The target is a bacterial protein annotated as containing a large polyvalent protein associated domain, and the sequence here may be just one domain of it. Its site comprises a β-sheet's edge and largely hydrophobic face, with neighbouring loops and a helix.

Target sequence: MEKKTYITEAERKKCRRVADAFAELEDADVVVVDVGRYGFVKLQYYTPPIGFENDFTFTDSRELFEDLWQEWLNMQLYWIAEGTPLLEDGYDEVFKSLPEEKQNELMGRKKHFAKTAGIEIM

Starting minibinder, 65 residues: EGYLYEFGKILKELASNSGNDAAVTQESVNERLSELVDAYEEDDEEGALSDLIAEIKEFLKSLLQ

A model of the two together, with the target as the first chain:
């Protein structure tokens, strides 16, 4: 082994597809950067002057997919429950409080994201 | 390599808040990111990824201000 490689080429292609599919979901406060043989880095965006304070690195396309989905879902739940005491109970409780139709809508978005990203939901 | 995947809102904000004439576009950001990533392509030293991430953060942060 001449060079250290953190992500396989096959996984890089899968991660690119995940990132491309995620870009269709709007209103997420993250950016993702393809950093070559190191993999993919997620940076959390905070309104200036803070900027980009946290980073997470991924070399597995399923892990990247699940992380990005959770990031987007939490943002949606935040906006739904903003200004209510329900936020104090956590995002899982916010989701459970939603009408069944809304829960199905959100999970339908996950299924579409997975299909576009080429990720099999187990 | 060095491709930014962001979700429309942030990049649009960067382009409108540049203040004078900076053409902050997906293309210009990707070009700079490619340069940063390429600089570390052959760097096998411990901490190289952390250093690369720090440079990326500084670059992107500079666009926000």
């Amino acid at each position: 082994m001449e060079k250290k490689t953190y992500i396989t080429e096959a996984e890089r292609k899968k991660c690119r597809r995940v990132a491309d599919a995620f870009a269709e979901l709007e209103d997420a406060d993250v950016v993702v950067v393809d950093v070559g043989r190191y993999g993919f880095v997620k940076l959390q965006y905070y309104t200036p002057p803070i900027g980009f304070e946290n980073d997470f690195t991924f070399t597995d396309s399923r892990e990247l997919f699940e992380d990005l989905w959770q990031e987007w879902l939490n943002m949606q739940l935040y906006w739904i429950a903003e200004g209510t005491p329900l936020l104090e109970d956590g995002y899982d409780e916010v989701f459970k409080s939603l009408p069944e139709e809304k829960q199905n809508e959100l999970m339908g978005r996950k299924k579409h994201f997975a299909k576009t990203a080429g990720i099999e939901i187990m | 390599e060095g491709y930014l995947y962001e979700f429309g809102k942030i990049l649009k904000e960067l382009a409108s808040n540049s203040g004078n004439d900076a053409a902050v576009t997906q293309e210009s950001v990707n070009e700079r990111l490619s340069e940063l990533v390429d600089a570390y392509e052959e760097d096998d030293e411990e901490g190289a990824l952390s250093d690369l991430i720090a440079e990326i953060k500084e670059f992107l942060k500079s666009l926000l201000q």

All structures and effects here are model predictions, untested by experiment. The binder pairs a short strand with the target's sheet and brings three helices around the site. Each round mutates the running best, initially the starting design, and only improvements are carried forward. Target residues are marked as such; all others are the binder's.

Do p.Glu13Tyr and p.Lys61Phe enhance affinity? Glu13 hydrogen-bonds to target Tyr45, while Lys61 grazes the loop around target Ile50. No, predicted affinity is comparable, and the starting design stays. Phe61 rests on target Pro49 and Gly51, but Tyr13 loses the hydrogen bond, so gain and loss may cancel.

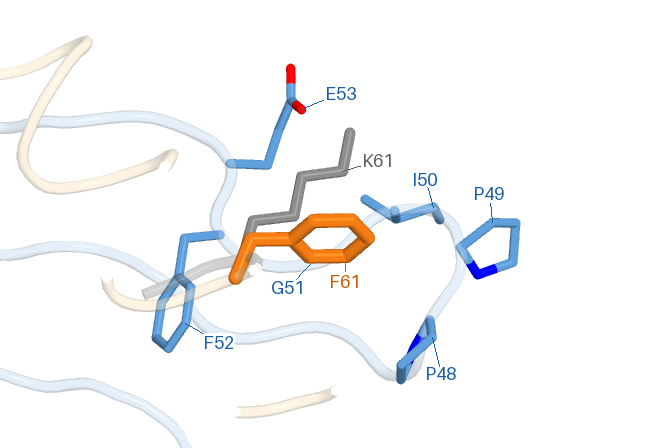
The p.Lys61Phe site, with the old side chain gray, the new one orange, and target residues including Pro49 and Gly51 blue. Only one of the repeated predictions is pictured each time, with dashes for its possible hydrogen bonds; some don't hold up in repeat predictions, and the text doesn't count them.

How does binding respond to p.Glu1Asp, p.Tyr5Leu, p.Glu6Leu and p.Tyr40Ile? Glu1 salt-bridges target Arg12, Tyr5 pairs with target Val32 and contacts target Ala19 and Phe40, Glu6 is peripheral, and Tyr40's backbone bonds to target Arg37 and Tyr38. Predicted binding is severely impaired. No reliable placement emerges, so lost aromatic packing at position 5 is only a possible cause.

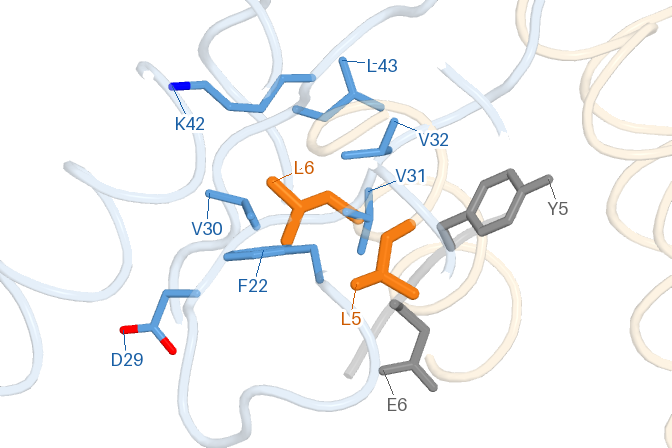
Mutations p.Tyr5Leu and p.Glu6Leu, overlaid on the earlier pose, near target Val31 and Val32.

With p.Leu33Ala and p.Ile56Thr, does binding match, exceed or fall short of the running best? Ile56 sits against target Val33, which Leu33 brushes. It is predicted to fall far short. The complex is uncertain, but shrinking two hydrophobic side chains may weaken both the interface and the binder's core.

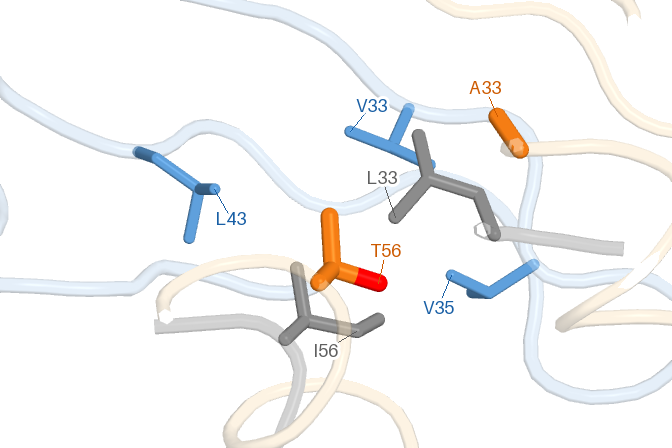
Mutations p.Ile56Thr and p.Leu33Ala beside target Val33, Val35 and Leu43.

Is affinity enhanced by p.Gly2Arg, p.Tyr40Lys, p.Ile53Tyr and p.Lys57Gly? Gly2 and Tyr40 make backbone hydrogen bonds, Ile53 contacts target Val41, and Lys57 lies on target Leu43 and salt-bridges target Asp55. No, predicted affinity is diminished. Tyr53 adds a hydrogen bond to target Thr57, but this may not repay the lost salt bridge and position 2's lost pairing with target Asp34.

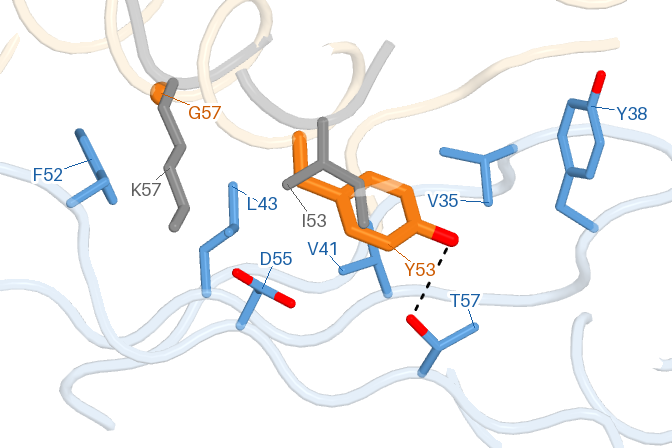
Mutations p.Ile53Tyr and p.Lys57Gly among target Val41, Leu43, Asp55 and Thr57.

What is the outcome of p.Phe7Asn, p.Asn17Lys and p.Asp21Pro? Phe7 lies against target Phe22, Ala23 and Val30; the other two have no lasting target contact. Predicted binding improves, making this the running best. Asn7 skims the loop around target Glu26, Lys17 reaches target Pro48, and Pro21 stays off the interface. Leu14 now meets target Phe52, suggesting a better-seated first helix, though no single mutation can be credited.

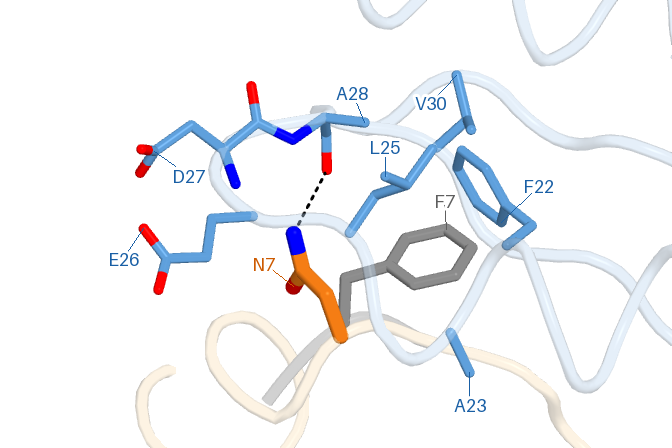
Mutation p.Phe7Asn near target Phe22, Ala23, Glu26 and Val30.

Where do p.Glu6Phe, p.Lys17Asn and p.Ser50Arg leave binding relative to the running best? Glu6 contacts target Val31, Lys17 contacts target Pro48, and Ser50 grazes target Glu2. Modelled binding falls short. Phe6 and Asn17 make only glancing contacts and Arg50 finds no stable partner, so looser packing is a plausible cause.

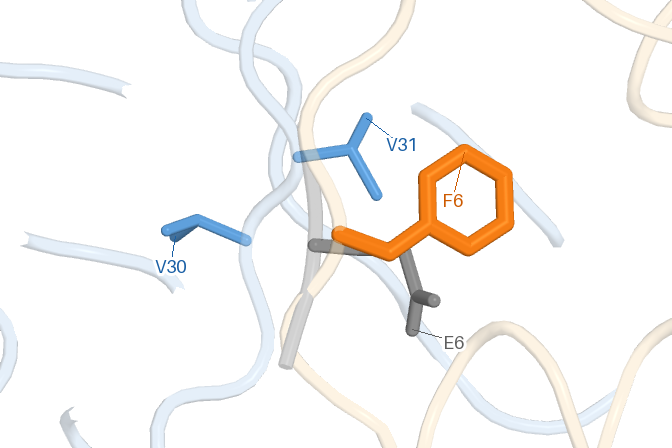
Mutation p.Glu6Phe beside target Val30 and Val31.

Does a variant with p.Leu60Ser and p.Lys61Val show enhanced affinity? Leu60 rests on target Phe52, whose loop Lys61 only brushes. Yes, predicted affinity is enhanced, and both mutations are kept. Ser60 still contacts target Phe52 and now hydrogen-bonds to its backbone, while Val61 remains peripheral. A small hydroxyl may suit this exposed backbone, although the two changes are not separated.

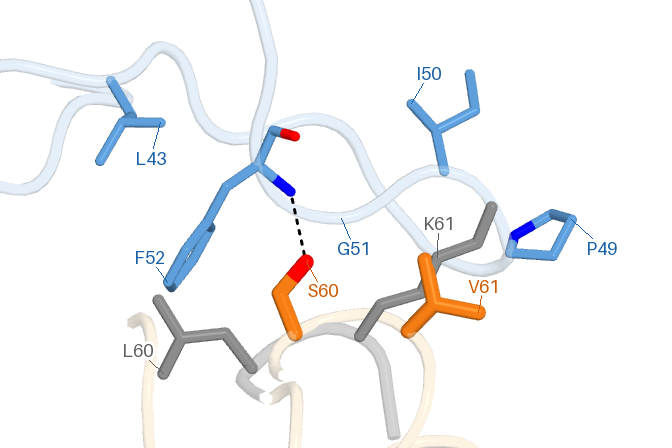
Mutations p.Leu60Ser and p.Lys61Val by target Pro49, Ile50 and Phe52.

How does binding fare with p.Glu1Thr, p.Leu49Val and p.Ile53Val? Glu1 touches target Gly36, Leu49 spans target Tyr38 and Thr57, and Ile53 covers target Val41 and Asp55. Predicted binding is impaired. Thr1 and Val53 keep those partners, but Val49 no longer reaches target Thr57. The shorter valines probably cover the sheet less fully.

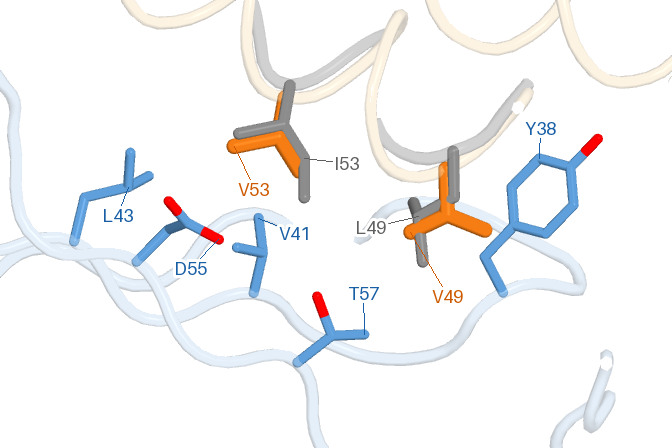
Mutations p.Ile53Val and p.Leu49Val against target Tyr38, Val41, Asp55 and Thr57.

Does binding hold, rise or fall with p.Glu1Gly, p.Gly2Lys, p.Glu41Ile and p.Lys57Tyr? Glu1 touches target Gly36, the backbones of Gly2 and Glu41 bond to target Asp34 and Arg37 respectively, and Lys57 salt-bridges target Glu53 and Asp55. It is predicted to fall steeply. Lys2 trades strand pairing for a salt bridge with target Asp20, and Tyr57 replaces charge pairs with hydrogen bonds. Either exchange may be unfavorable.

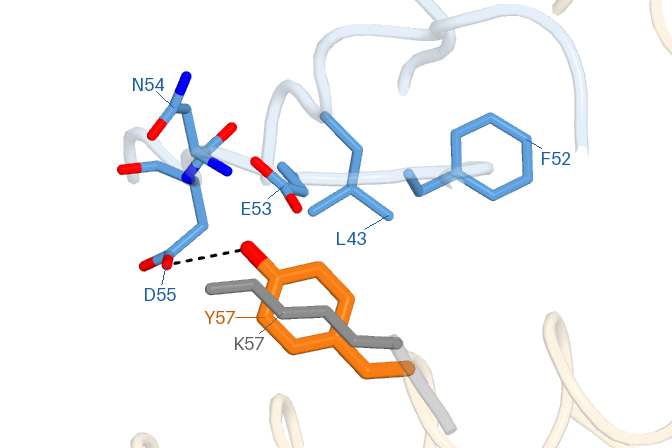
Mutation p.Lys57Tyr among target Leu43, Glu53, Asn54 and Asp55.

Do p.Tyr5Ile, p.Asn7Tyr, p.Glu41Lys and p.Leu49Gly raise affinity? Tyr5 contacts target Ala19, Asp20 and Val32, Asn7 bonds to the backbone of target Leu25 and Ala28, Glu41 bonds to target Arg37, and Leu49 contacts target Tyr38. No, predicted affinity is greatly diminished. The binder cannot be placed reliably, perhaps because several anchors change at once.

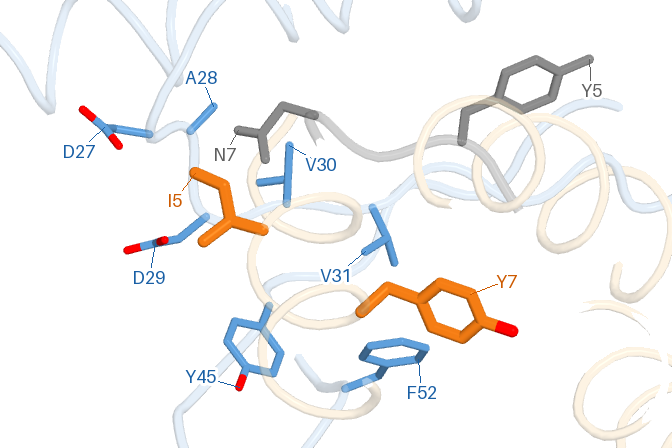
Mutations p.Tyr5Ile and p.Asn7Tyr, overlaid on the earlier pose, near target Ala28, Val30 and Val31.

What happens to binding with p.Leu4Pro, p.Tyr40Phe and p.Leu64Ala? Leu4 contacts target Val31 and Phe52, Tyr40's backbone bonds to target Tyr38, and Leu64 covers target Pro48 and Pro49. Computed binding is badly impaired. The binder shifts, Pro4 meets target Tyr46, and pairing with target Asp34 disappears. Proline lacks an amide hydrogen and fits strands poorly, making it the likeliest cause.

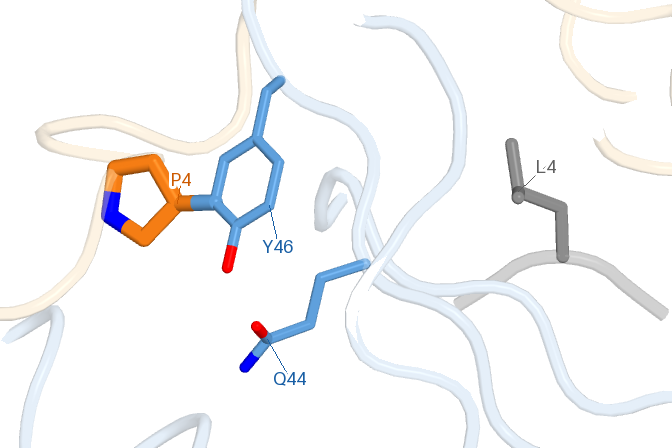
Mutation p.Leu4Pro near target Gln44 and Tyr46, with the old binder overlaid on the new pose.

Does a variant with p.Asn7His, p.Leu52Met, p.Ile56Arg and p.Leu64Ala match, exceed or trail the running best? Asn7 bonds to the target's loop backbone, Leu52 contacts target Val35 and Tyr38, Ile56 grazes the sheet, and Leu64 covers target Pro48 and Pro49. Its predicted binding trails far behind. There is no dependable complex to inspect, but Arg56 could force a charge into hydrophobic surroundings.

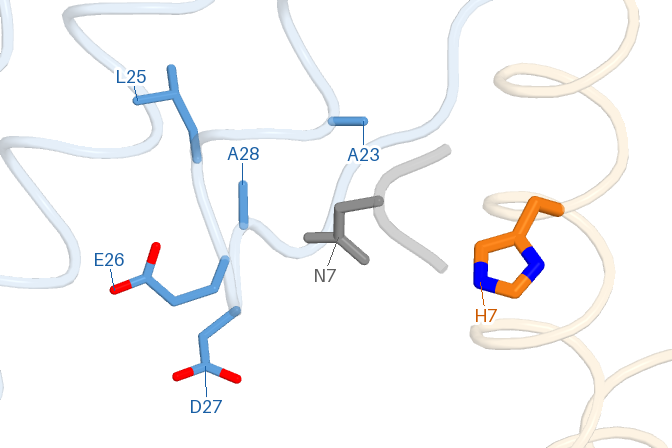
Mutation p.Asn7His, overlaid on the earlier pose, near target Ala23, Leu25 and Ala28.

Is affinity higher with p.Leu4Val, p.Ile10Met and p.Lys17Met? Leu4 contacts target Val31 and Phe52, Ile10 contacts target Asp29, Val31 and Tyr45, and Lys17 meets target Pro48. No, predicted affinity is much lower. Met17 keeps its partner and Met10 reaches target Phe52, but Val4 and Leu14 lose that ring. Even conservative swaps may upset this cluster's fit.

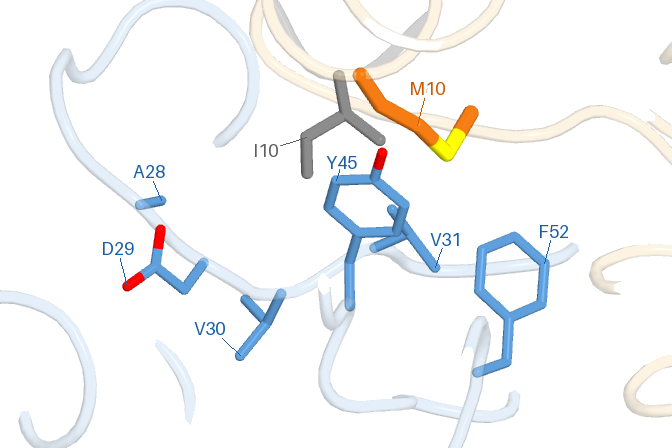
Mutation p.Ile10Met among target Val31, Tyr45 and Phe52.

How do p.Asn7His, p.Leu14Ile and p.Ser60Phe affect binding? Asn7 and Ser60 both hydrogen-bond to target backbone, while Leu14 contacts target Tyr45 and Phe52. Predicted binding is severely impaired. His7 keeps the bond to target Ala28 but not to target Leu25, Ile14 moves to target Ile50, and Phe60 offers packing alone. The lost hydrogen bonds may contribute.

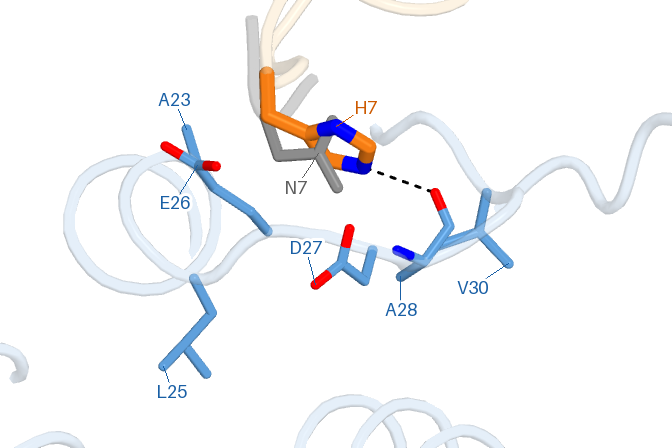
Mutation p.Asn7His beside target Leu25, Glu26 and Ala28.

Is binding retained, increased or reduced with p.Tyr5Leu, p.Ile10Tyr, p.Asp44Tyr and p.Ser60Arg? Tyr5 contacts target Ala19 and Val32, Ile10 contacts target Val31 and Tyr45, Asp44 salt-bridges target Arg37 and bonds to target Tyr6, and Ser60 bonds to target Phe52. Modelled binding is sharply reduced. All four replacements still pack against the target, but the polar bonds at positions 44 and 60 vanish, and added bulk apparently does not compensate.

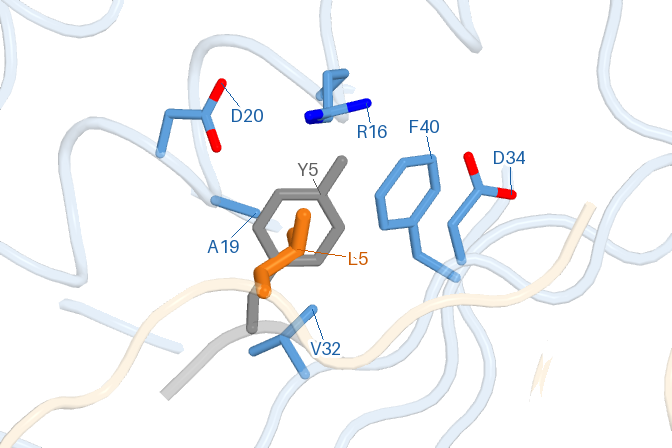
Mutation p.Tyr5Leu among target Arg16, Ala19, Val32 and Phe40.

Do p.Tyr3Val, p.Leu4Tyr, p.Ile10Met and p.Ser60Lys enhance affinity? Tyr3 pairs with target Asp34, Leu4 and Ile10 share target Val31, and Ser60 bonds to target Phe52. No, expected affinity is greatly diminished. Crowding at positions 4 and 60 is conceivable, but no trustworthy arrangement emerges to confirm it.

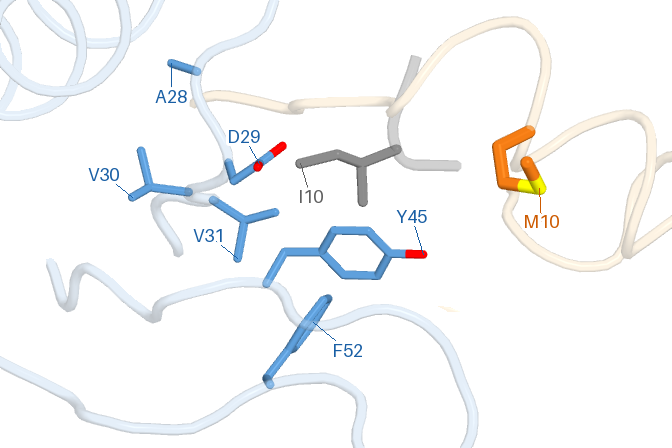
Mutation p.Ile10Met, overlaid on the earlier pose, near target Val31, Tyr45 and Phe52.

What follows from p.Gly2Ser and p.Asn7Leu? Gly2 pairs with target Asp34, and Asn7 bonds to the backbone of target Leu25 and Ala28. Predicted binding is heavily impaired. Ser2 bonds to target Asp20 instead, and Leu7 moves onto target Val31, which Leu4 loses. Leucine's side chain cannot hydrogen-bond to the loop, and either mutation may unsettle the strand.

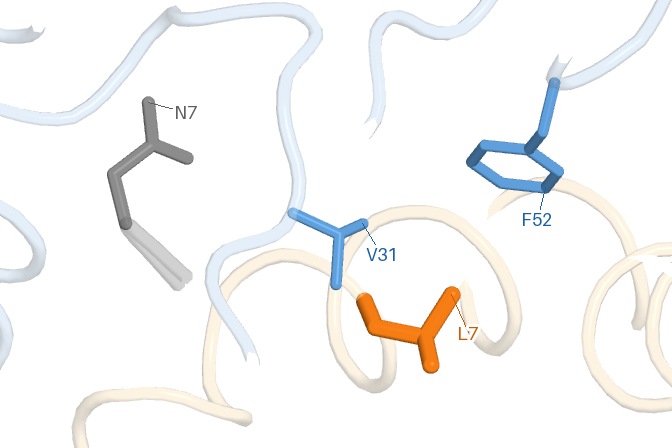
Mutation p.Asn7Leu near target Val31 and Phe52, with the old binder overlaid on the new pose.

With p.Glu1Ser, p.Leu14Ile, p.Val61Lys and p.Leu64Ala, does binding match, exceed or fall short of the running best? Glu1 touches target Gly36, Leu14 contacts target Tyr45 and Phe52, Val61 grazes target Ile50, and Leu64 covers target Pro48 and Pro49. Predicted binding exceeds it, and all four are kept. Ser1 makes only light contact, Ile14 retains target Tyr45, and Ala64 retains target Pro48. The restored Lys61 now salt-bridges target Glu53 and bonds to the backbone of target Ile50, a plausible source of the gain, though not isolated.

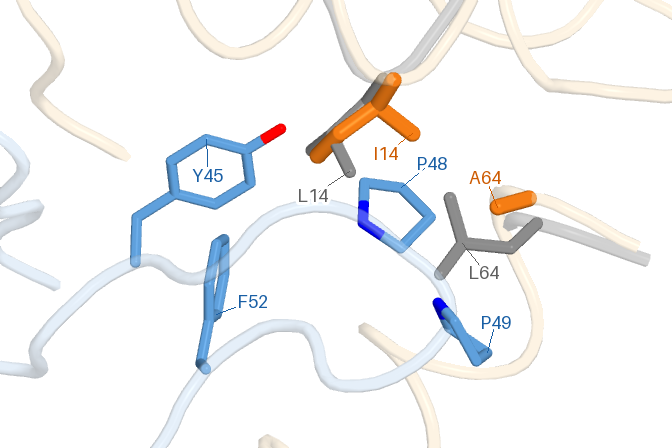
Mutations p.Leu14Ile and p.Leu64Ala by target Tyr45, Pro48, Pro49 and Phe52.

This variant ranks best overall and is predicted to bind far better than the start. It carries p.Glu1Ser, p.Phe7Asn, p.Leu14Ile, p.Asn17Lys, p.Asp21Pro, p.Leu60Ser and p.Leu64Ala, and its interface is modelled with confidence.

Final sequence: SGYLYENGKILKEIASKSGNPAAVTQESVNERLSELVDAYEEDDEEGALSDLIAEIKEFSKSLAQ

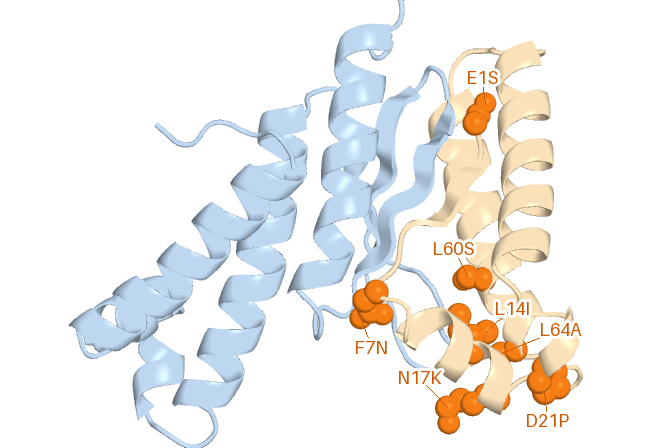
The whole final complex, with the target pale blue, the binder pale orange, and side chains that differ from the start as orange spheres.

Because the mutations come in groups, preferences at single positions remain inferences. The predictions favor a binder strand paired with target Val32 and Asp34, with glycine at position 2, leucine at 4 and tyrosine at 5. They also favor well-fitted aliphatic side chains over the sheet: Ile10 on target Val31, Leu33 on target Val33 with Ile56 nearby, Leu49 and Leu52 on target Tyr38, and Ile53 on target Val41.

Around that core, they favor small polar residues that bond to loop backbone, namely Asn7 and Ser60, and a long lysine at 17 reaching target Pro48. Charges complement the site, with Asp44 facing target Lys4 and Arg37, Lys57 facing target Glu53 and Asp55, and Lys61 also meeting target Glu53. The predictions argue against proline in the strand, larger residues at 2, bulky ones at 7 or 60, loss of the charge at 44 or 57, and shrinking or charging the side chains that cover the sheet.